# Side-chain changes in an antibody Fv designed against a SUKH-4 family immunity protein

A leucine one place from the C terminus marked the site on the target, a SUKH-4 family immunity protein from Micropruina sp. With the terminal leucine it formed a hydrophobic tail, set in a surface of mixed charged and nonpolar residues.

Target sequence: MTDPTDAARVWGDPVRWPAGLVRDLGLTGRAAGVLVQVGLPDAAEPLFAAGPLRPVFSGPEAGAIQFGTDFGSRICVRPPDGEVVSVREDGGPIRRVNADLASFAEFLFRAASTLATFPQLDDDAIDRSVATLRQELLRIDSSAFADPDDWWALIFEQLRDGLL

Starting Fv: VH: EVQLVESGGGLVQPGGSLRLSCAASGFFYRSQHSHWVRQAPGKGLEWVGALSRDDDPTYNSNLKSRFTISRDTSKNTVYLQMNSLRAEDTAVYYCARLARFDFRFQLVYWGQGTLVTVSS VL: DIQMTQSPSSLSASVGDRVTITCRASESIGDDLSWYQQKPGKAPKLLIYNAKSLYSGVPSRFSGSGSGTDFTLTISSLQPEDFATYYCKQGDIDLFTFGQGTKVEIK

A model of the two together, with the target as the first chain:
């Protein structure tokens, strides 16, 4: 799990949510630790921005809790310490993101840290960095890459194509 | 805060050349896919071209032979080299960059533009 | 090349009016259409992407509709800050084509 001090070095002051609110929405364990103690970046463009906790009230993800956005989809967690999914605001496809919120926070921290180095690197070094990052992330949560249409799998496709 | 700043505009005679610069700062994550868009006075927007991370350019087909987009690998600066300039190239030139929306992209980050005037 | 045709080229409207601007593509572009607002002396600002999705911070009085070749931008109740020129654009990563623009003026 990302240490609050390490998160602050990468993102500055992270967004955290009140423990009572997190508990009342049914989030416990490591998911609660991420939201209450570690926090998430206010904005980690272009990947993610944190927002108010908002339950999904209808549709196939009813009961999930939105905690942020990727600037096109709601990024949600299924209580109590469940899977992270992306849900399109216009009702499009649902994509797997991570097996749990702790894995998502770790992925986001490592990805943000790696991408921050890119301005000092040539294209070959960037490609090596992306490949190394992918290997590290697979060890943390291999389910994030199980399908080529999964959220992180698509992000890594865009990184390899120079679109990110 | 993301910023794009164009420079190098000015008055140039027909047949002349000019190089515009776009300095970028404040990108934490970014598309390295850089764009130029121009707007003649009183007219609409016209896409000029783009440069990928791998320095593979694409151009508006009407401008391809006279304009070249390149990048300084060490300074996050993109250039537009314009040659054989004509009166119709008079325009404000914007640099722009993409932002990601789900898994699609749109021009979100724009500079304030630099004016190029081609006149005798 | 895909051509984008906007109409009208200009319109006059009063605060509170419903304003509708249309954009037609020369061939089907699915939902690969965005709308931009530009005020004099300023760079364009994104309003709508993927035909219908509202960009962050854009007021809900703006909406987009359409798919394929015919697209519409609607301002449900025009405000003083909405007097500007509006452009549609096709394209996702590059090879963009803009419409000619629609100037919205105070009546």

Every structure, and every gain, loss or lack of change described here, was estimated by computation rather than measured. Binder residues are labelled HC (heavy chain) or LC (light chain) and numbered sequentially along each chain; unlabelled residues belong to the target. Each round was compared with the reference, the best design up to that point.

## Round 1

HC R100K, HC F101L and HC F105W altered CDR-H3. HC Arg100 had hydrogen-bonded to Gln158 and rested against Leu164, HC Phe101 had met Phe71, and HC Phe105 had covered Gln158 and Leu163.

Predicted binding was reduced, and the starting design remained the reference. The variant could not be placed reliably. Lysine's shorter reach or tryptophan's bulk may have disturbed the fit around Gln158, although neither was tested alone.

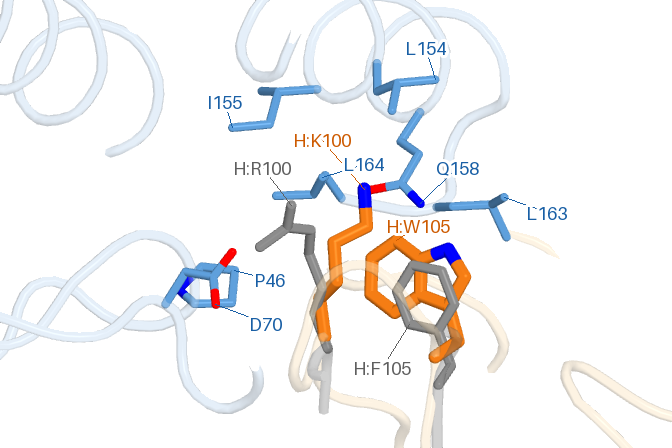
HC R100K and HC F105W near Gln158, Leu163 and Leu164, with old side chains gray, new ones orange and target residues blue. Dashes in these pictures mark polar contacts in a single prediction; the text counts only contacts that most of the models share.

## Round 2

HC D54K was paired with LC L95I. In CDR-H2, HC Asp54 had lain near the likewise negative Asp123, while LC Leu95 in CDR-L3 had no consistent contact.

The predicted effect was positive, and both mutations were kept. HC Lys54 formed a salt bridge with Asp127, hydrogen-bonded to the Arg160 backbone and lay against Asp161 and Gly162. Since LC Ile95 found no steady partner, exchanging repulsion for attraction was the likelier cause.

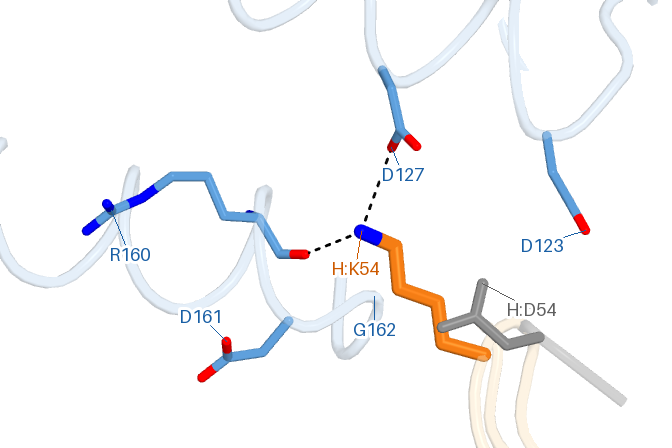
HC D54K beside Asp123, Asp127 and Arg160.

## Round 3

This round combined HC S31R, HC F101M and LC I93W. HC Ser31 in CDR-H1 had grazed Leu163, LC Ile93 had packed against it, and HC Phe101 had contacted Phe71.

The reference stood, because predicted binding was reduced. No dependable pose emerged, so the contacts could not explain the loss.

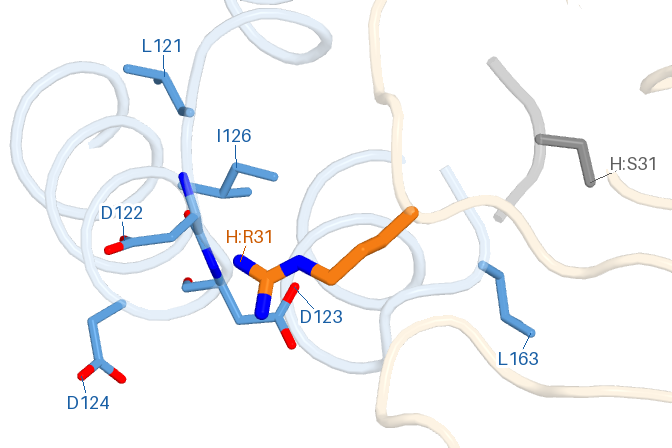
HC S31R near Asp122, Asp123 and Leu163.

## Round 4

HC Y29E and HC S31R in CDR-H1 were joined by HC L98H in CDR-H3. HC Ser31 had brushed Leu163, and the other two residues had no stable contact in the reference.

The predicted effect was negative, and the set was discarded. With the binding geometry uncertain, no single mutation could be blamed.

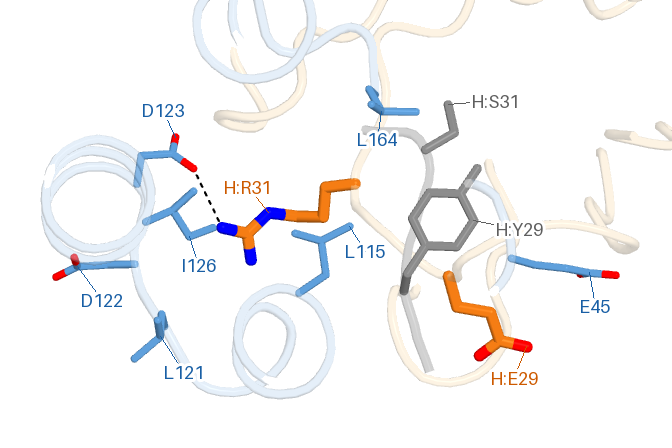
HC Y29E and HC S31R with Glu45, Leu115 and Asp123.

## Round 5

HC R30K replaced an arginine that had just reached Leu164, and HC F105S removed the ring covering Gln158 and Leu163.

Predicted binding was reduced, so neither was retained. The pose was unresolved, but small, polar serine plausibly left the hydrophobic tail less well covered.

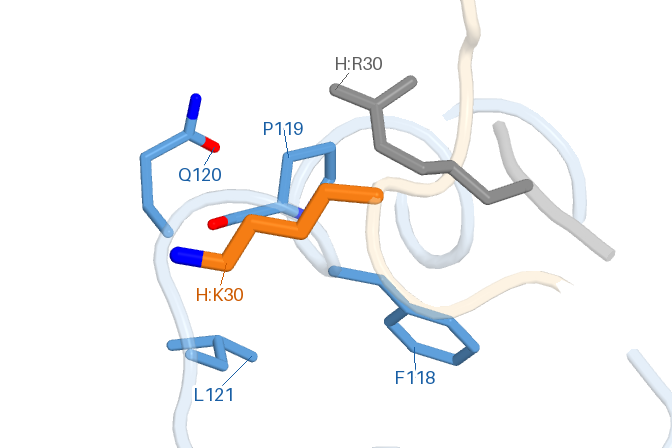
HC R30K near Phe118, Pro119 and Gln120.

## Round 6

HC K54S came with LC Y55H and LC D94T. Only HC Lys54 had engaged the target steadily, through Asp127 and the stretch from Arg160 to Gly162.

A strongly negative predicted effect left the reference in place. No convincing complex was obtained. Serine could not supply lysine's charge or reach, which may have contributed.

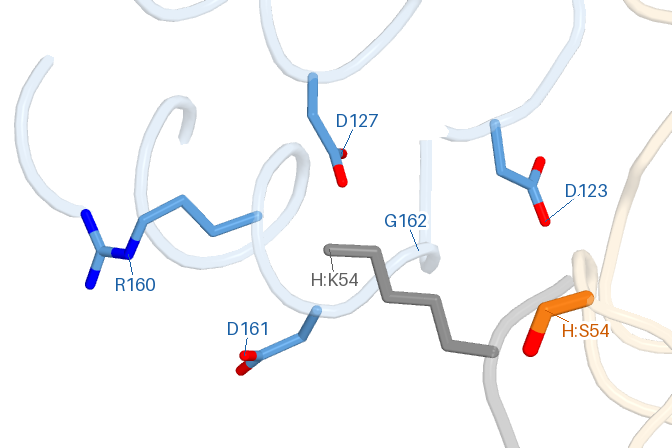
HC K54S with Asp127, Arg160 and Gly162.

## Round 7

HC S31R and LC I93W were tried with the framework mutation LC Y49R. HC Ser31 had touched Leu163 lightly and LC Ile93 more fully, while LC Tyr49 had skimmed Phe71 and Gly72.

Predicted binding improved, and this variant became the reference. In a shifted pose, HC Arg31 formed a salt bridge with Asp123, LC Arg49 formed another with Glu89, and LC Trp93 lay on Leu163. HC Gln32 and HC His33 gained hydrogen bonds to the tail's backbone, although HC Lys54 lost its bonds to Asp127 and Arg160. Better charge pairing probably helped. Two of these mutations had also featured in round 3, so their value seemed to depend on their companions.

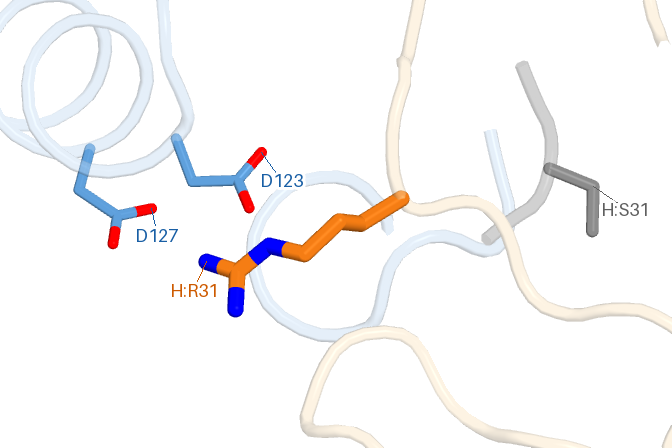
HC S31R beside Asp123 and Asp127.

## Round 8

The mutations were HC L98H, LC S53L and LC I95P. HC Leu98 had grazed Leu163, LC Ser53 in CDR-L2 had hydrogen-bonded to Glu89, and LC Ile95 had lacked a steady partner.

The set reduced predicted binding and was dropped. HC His98 packed against Leu163, but LC Leu53, having no hydroxyl, lost the bond to Glu89. That loss, or proline's constraint on CDR-L3, may have outweighed the added packing.

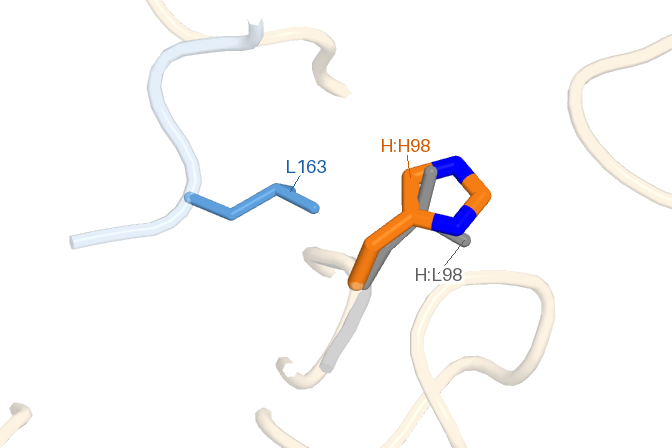
HC L98H next to Leu163.

## Round 9

HC D102L and HC F103S accompanied LC S53K. HC Asp102, though close to the acidic Asp70, had touched Gly72, hydrogen-bonded to Ser73 and Gln158, and formed a salt bridge with Arg95. HC Phe103 had leaned on Arg88, and LC Ser53 had bonded to Glu89.

Predicted binding was greatly reduced, and the reference was retained. No reliable pose was found. Putting leucine into the aspartate's polar network was one plausible cause.

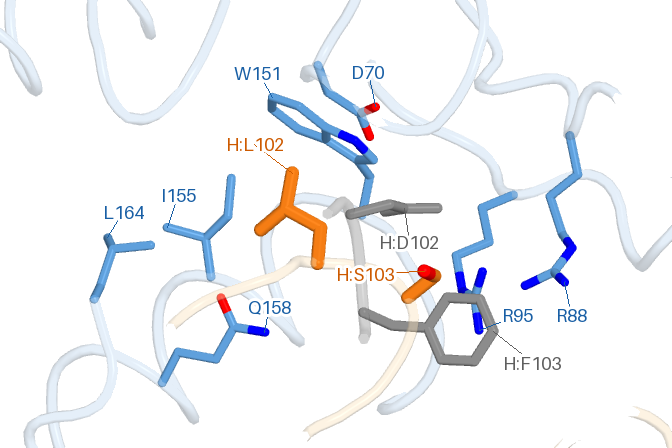
HC D102L and HC F103S among Asp70, Arg88, Arg95 and Gln158.

## Round 10

HC Y29I changed a tyrosine that by then lay against Ile126 and Leu159, and LC S53Y changed the serine bonded to Glu89.

The predicted effect was strongly negative, and neither mutation was kept. The variant's placement was uncertain. Every substitution of LC Ser53 had accompanied a loss, suggesting that a small hydroxyl side chain suited this acidic loop, though none was tested alone.

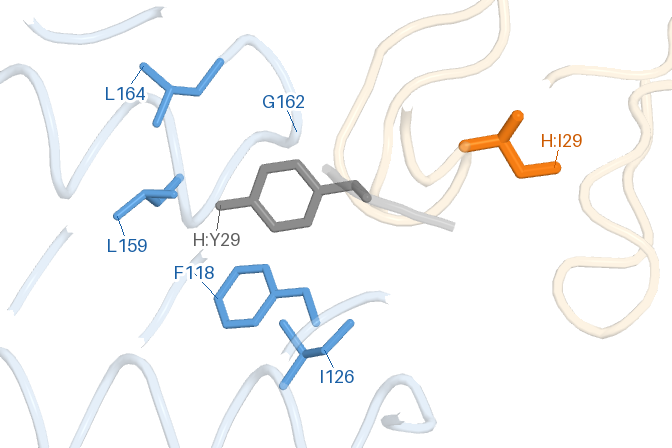
HC Y29I near Phe118, Ile126 and Leu159.

## Round 11

HC F28W, HC Q32Y and LC R49I were made together. HC Phe28 had contacted Pro46 and Leu115, HC Gln32 had bonded to the Leu164 backbone, and LC Arg49 had paired with Glu89.

With predicted binding sharply reduced, the variant was set aside. The pose moved, HC Trp28 met Ala116, and neither HC Tyr32 nor LC Ile49 held a stable contact. The lost polar interactions probably cost more than the new contacts returned.

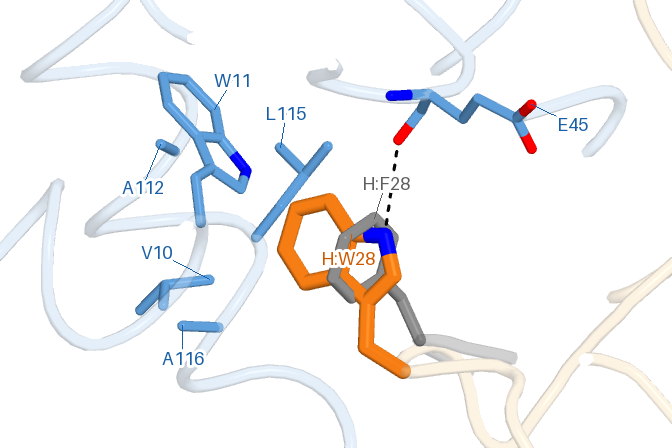
HC F28W with Ala112, Leu115 and Ala116.

## Round 12

CDR-H3 received HC A99V, HC F103V and HC R104D. HC Phe103 had rested on Arg88, whereas the other two had no persistent contact.

The predicted effect was positive, and all three entered the reference. The pose shifted, with HC Val103 packing against Arg95 and Leu154 and bonding through its backbone to Gln158. HC Asp104 just reached Arg88, and HC Val99 remained unengaged. HC Arg53 gained hydrogen bonds to the backbones of Leu159, Gly162 and Leu164, while CDR-H1 lost some packing. The altered loop may have let the Fv settle better around the tail.

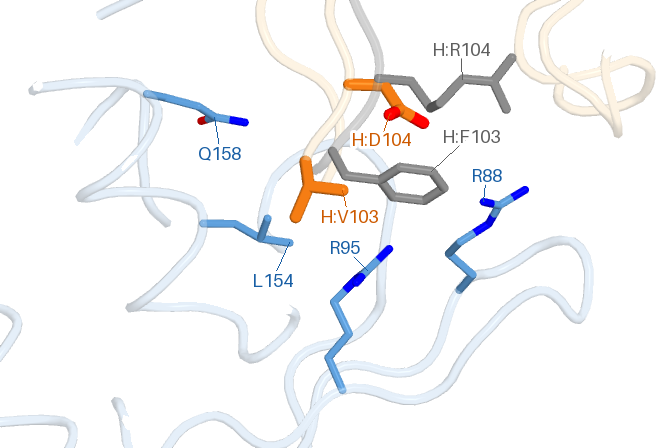
HC F103V and HC R104D with Arg88, Arg95, Leu154 and Gln158.

## Round 13

HC Y29E, HC L98H and HC F101M were combined. HC Tyr29 had contacted Phe118, HC Leu98 had no steady partner, and HC Phe101 had only skirted Asp70, Phe71 and Gly72.

Predicted binding was improved, and the set was carried forward. HC His98 lay against Leu163 and hydrogen-bonded to its backbone, something a leucine side chain could not do. Flexible HC Met101 met Phe71, while HC Glu29 made only glancing contacts. Each mutation had appeared in an unfavorable set, so the intervening pose shifts may have made room for them.

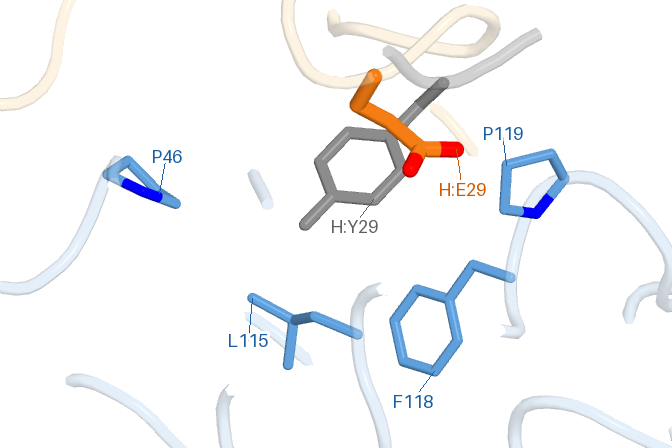
HC Y29E near Leu115, Phe118 and Pro119.

## Round 14

HC R31Y and HC V103L were tested with LC N50E. HC Arg31 had paired with Asp123, HC Val103 had engaged Arg95, Leu154 and Gln158, and LC Asn50 had brushed Arg88.

Predicted binding was much reduced, leaving the reference as it was. HC Tyr31 lost the salt bridge, and HC Leu103 kept its packing but lost the Gln158 bond. LC Glu50 paired with Arg88, yet sat near the acidic Asp90, and LC Asp31 lost its own bridge to Arg88. The overall charge balance probably worsened.

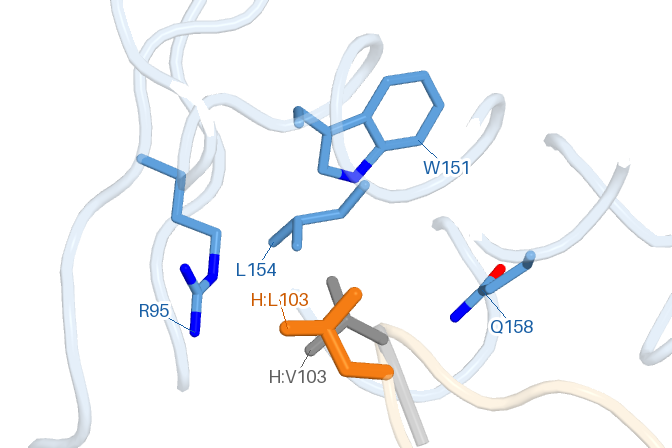
HC V103L among Arg95, Leu154 and Gln158.

## The final design and the target's preferences

The best design came from round 13, with predicted binding greatly improved over the start and a confidently modelled interface. It carried HC mutations Y29E, S31R, D54K, L98H, A99V, F101M, F103V and R104D, and LC mutations Y49R, I93W and L95I.

Final Fv: VH: EVQLVESGGGLVQPGGSLRLSCAASGFFERRQHSHWVRQAPGKGLEWVGALSRKDDPTYNSNLKSRFTISRDTSKNTVYLQMNSLRAEDTAVYYCARHVRMDVDFQLVYWGQGTLVTVSS VL: DIQMTQSPSSLSASVGDRVTITCRASESIGDDLSWYQQKPGKAPKLLIRNAKSLYSGVPSRFSGSGSGTDFTLTISSLQPEDFATYYCKQGDWDIFTFGQGTKVEIK

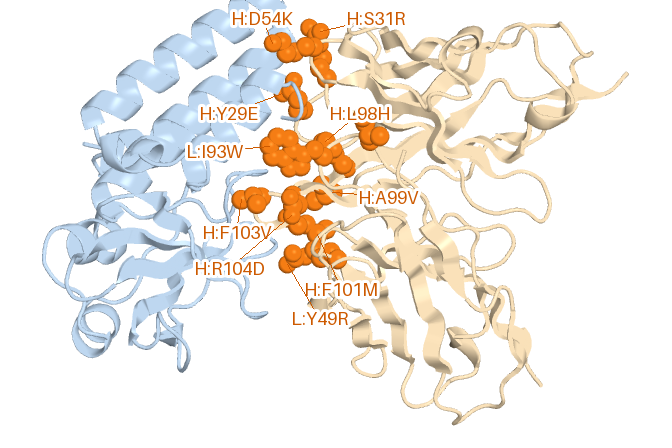
The final complex, with the target pale blue, the binder pale orange and side chains that differ from the start as orange spheres.

The predictions favored rings around Leu163, supplied by HC His33, HC His98, HC Phe105 and LC Trp93, together with hydrogen bonds to the tail's backbone from HC Arg53 and HC His98. They also favored long, positive side chains at HC positions 31 and 54, facing Asp123 and Asp127. In CDR-H3, the preferred arrangement had HC Arg100 bonding to Gln158, nonpolar HC Met101 on Phe71, polar HC Asp102 bonding to Ser73 and compact HC Val103 against Leu154. LC Asp31 paired with Arg88, and the small LC Ser53 bonded to Asp90.

Sets that removed the charge at HC 31, 54 or 102 or at LC 49, replaced HC Phe105, or enlarged LC Ser53 were disfavored. Because mutations always came in groups, these preferences remained inferences about combinations.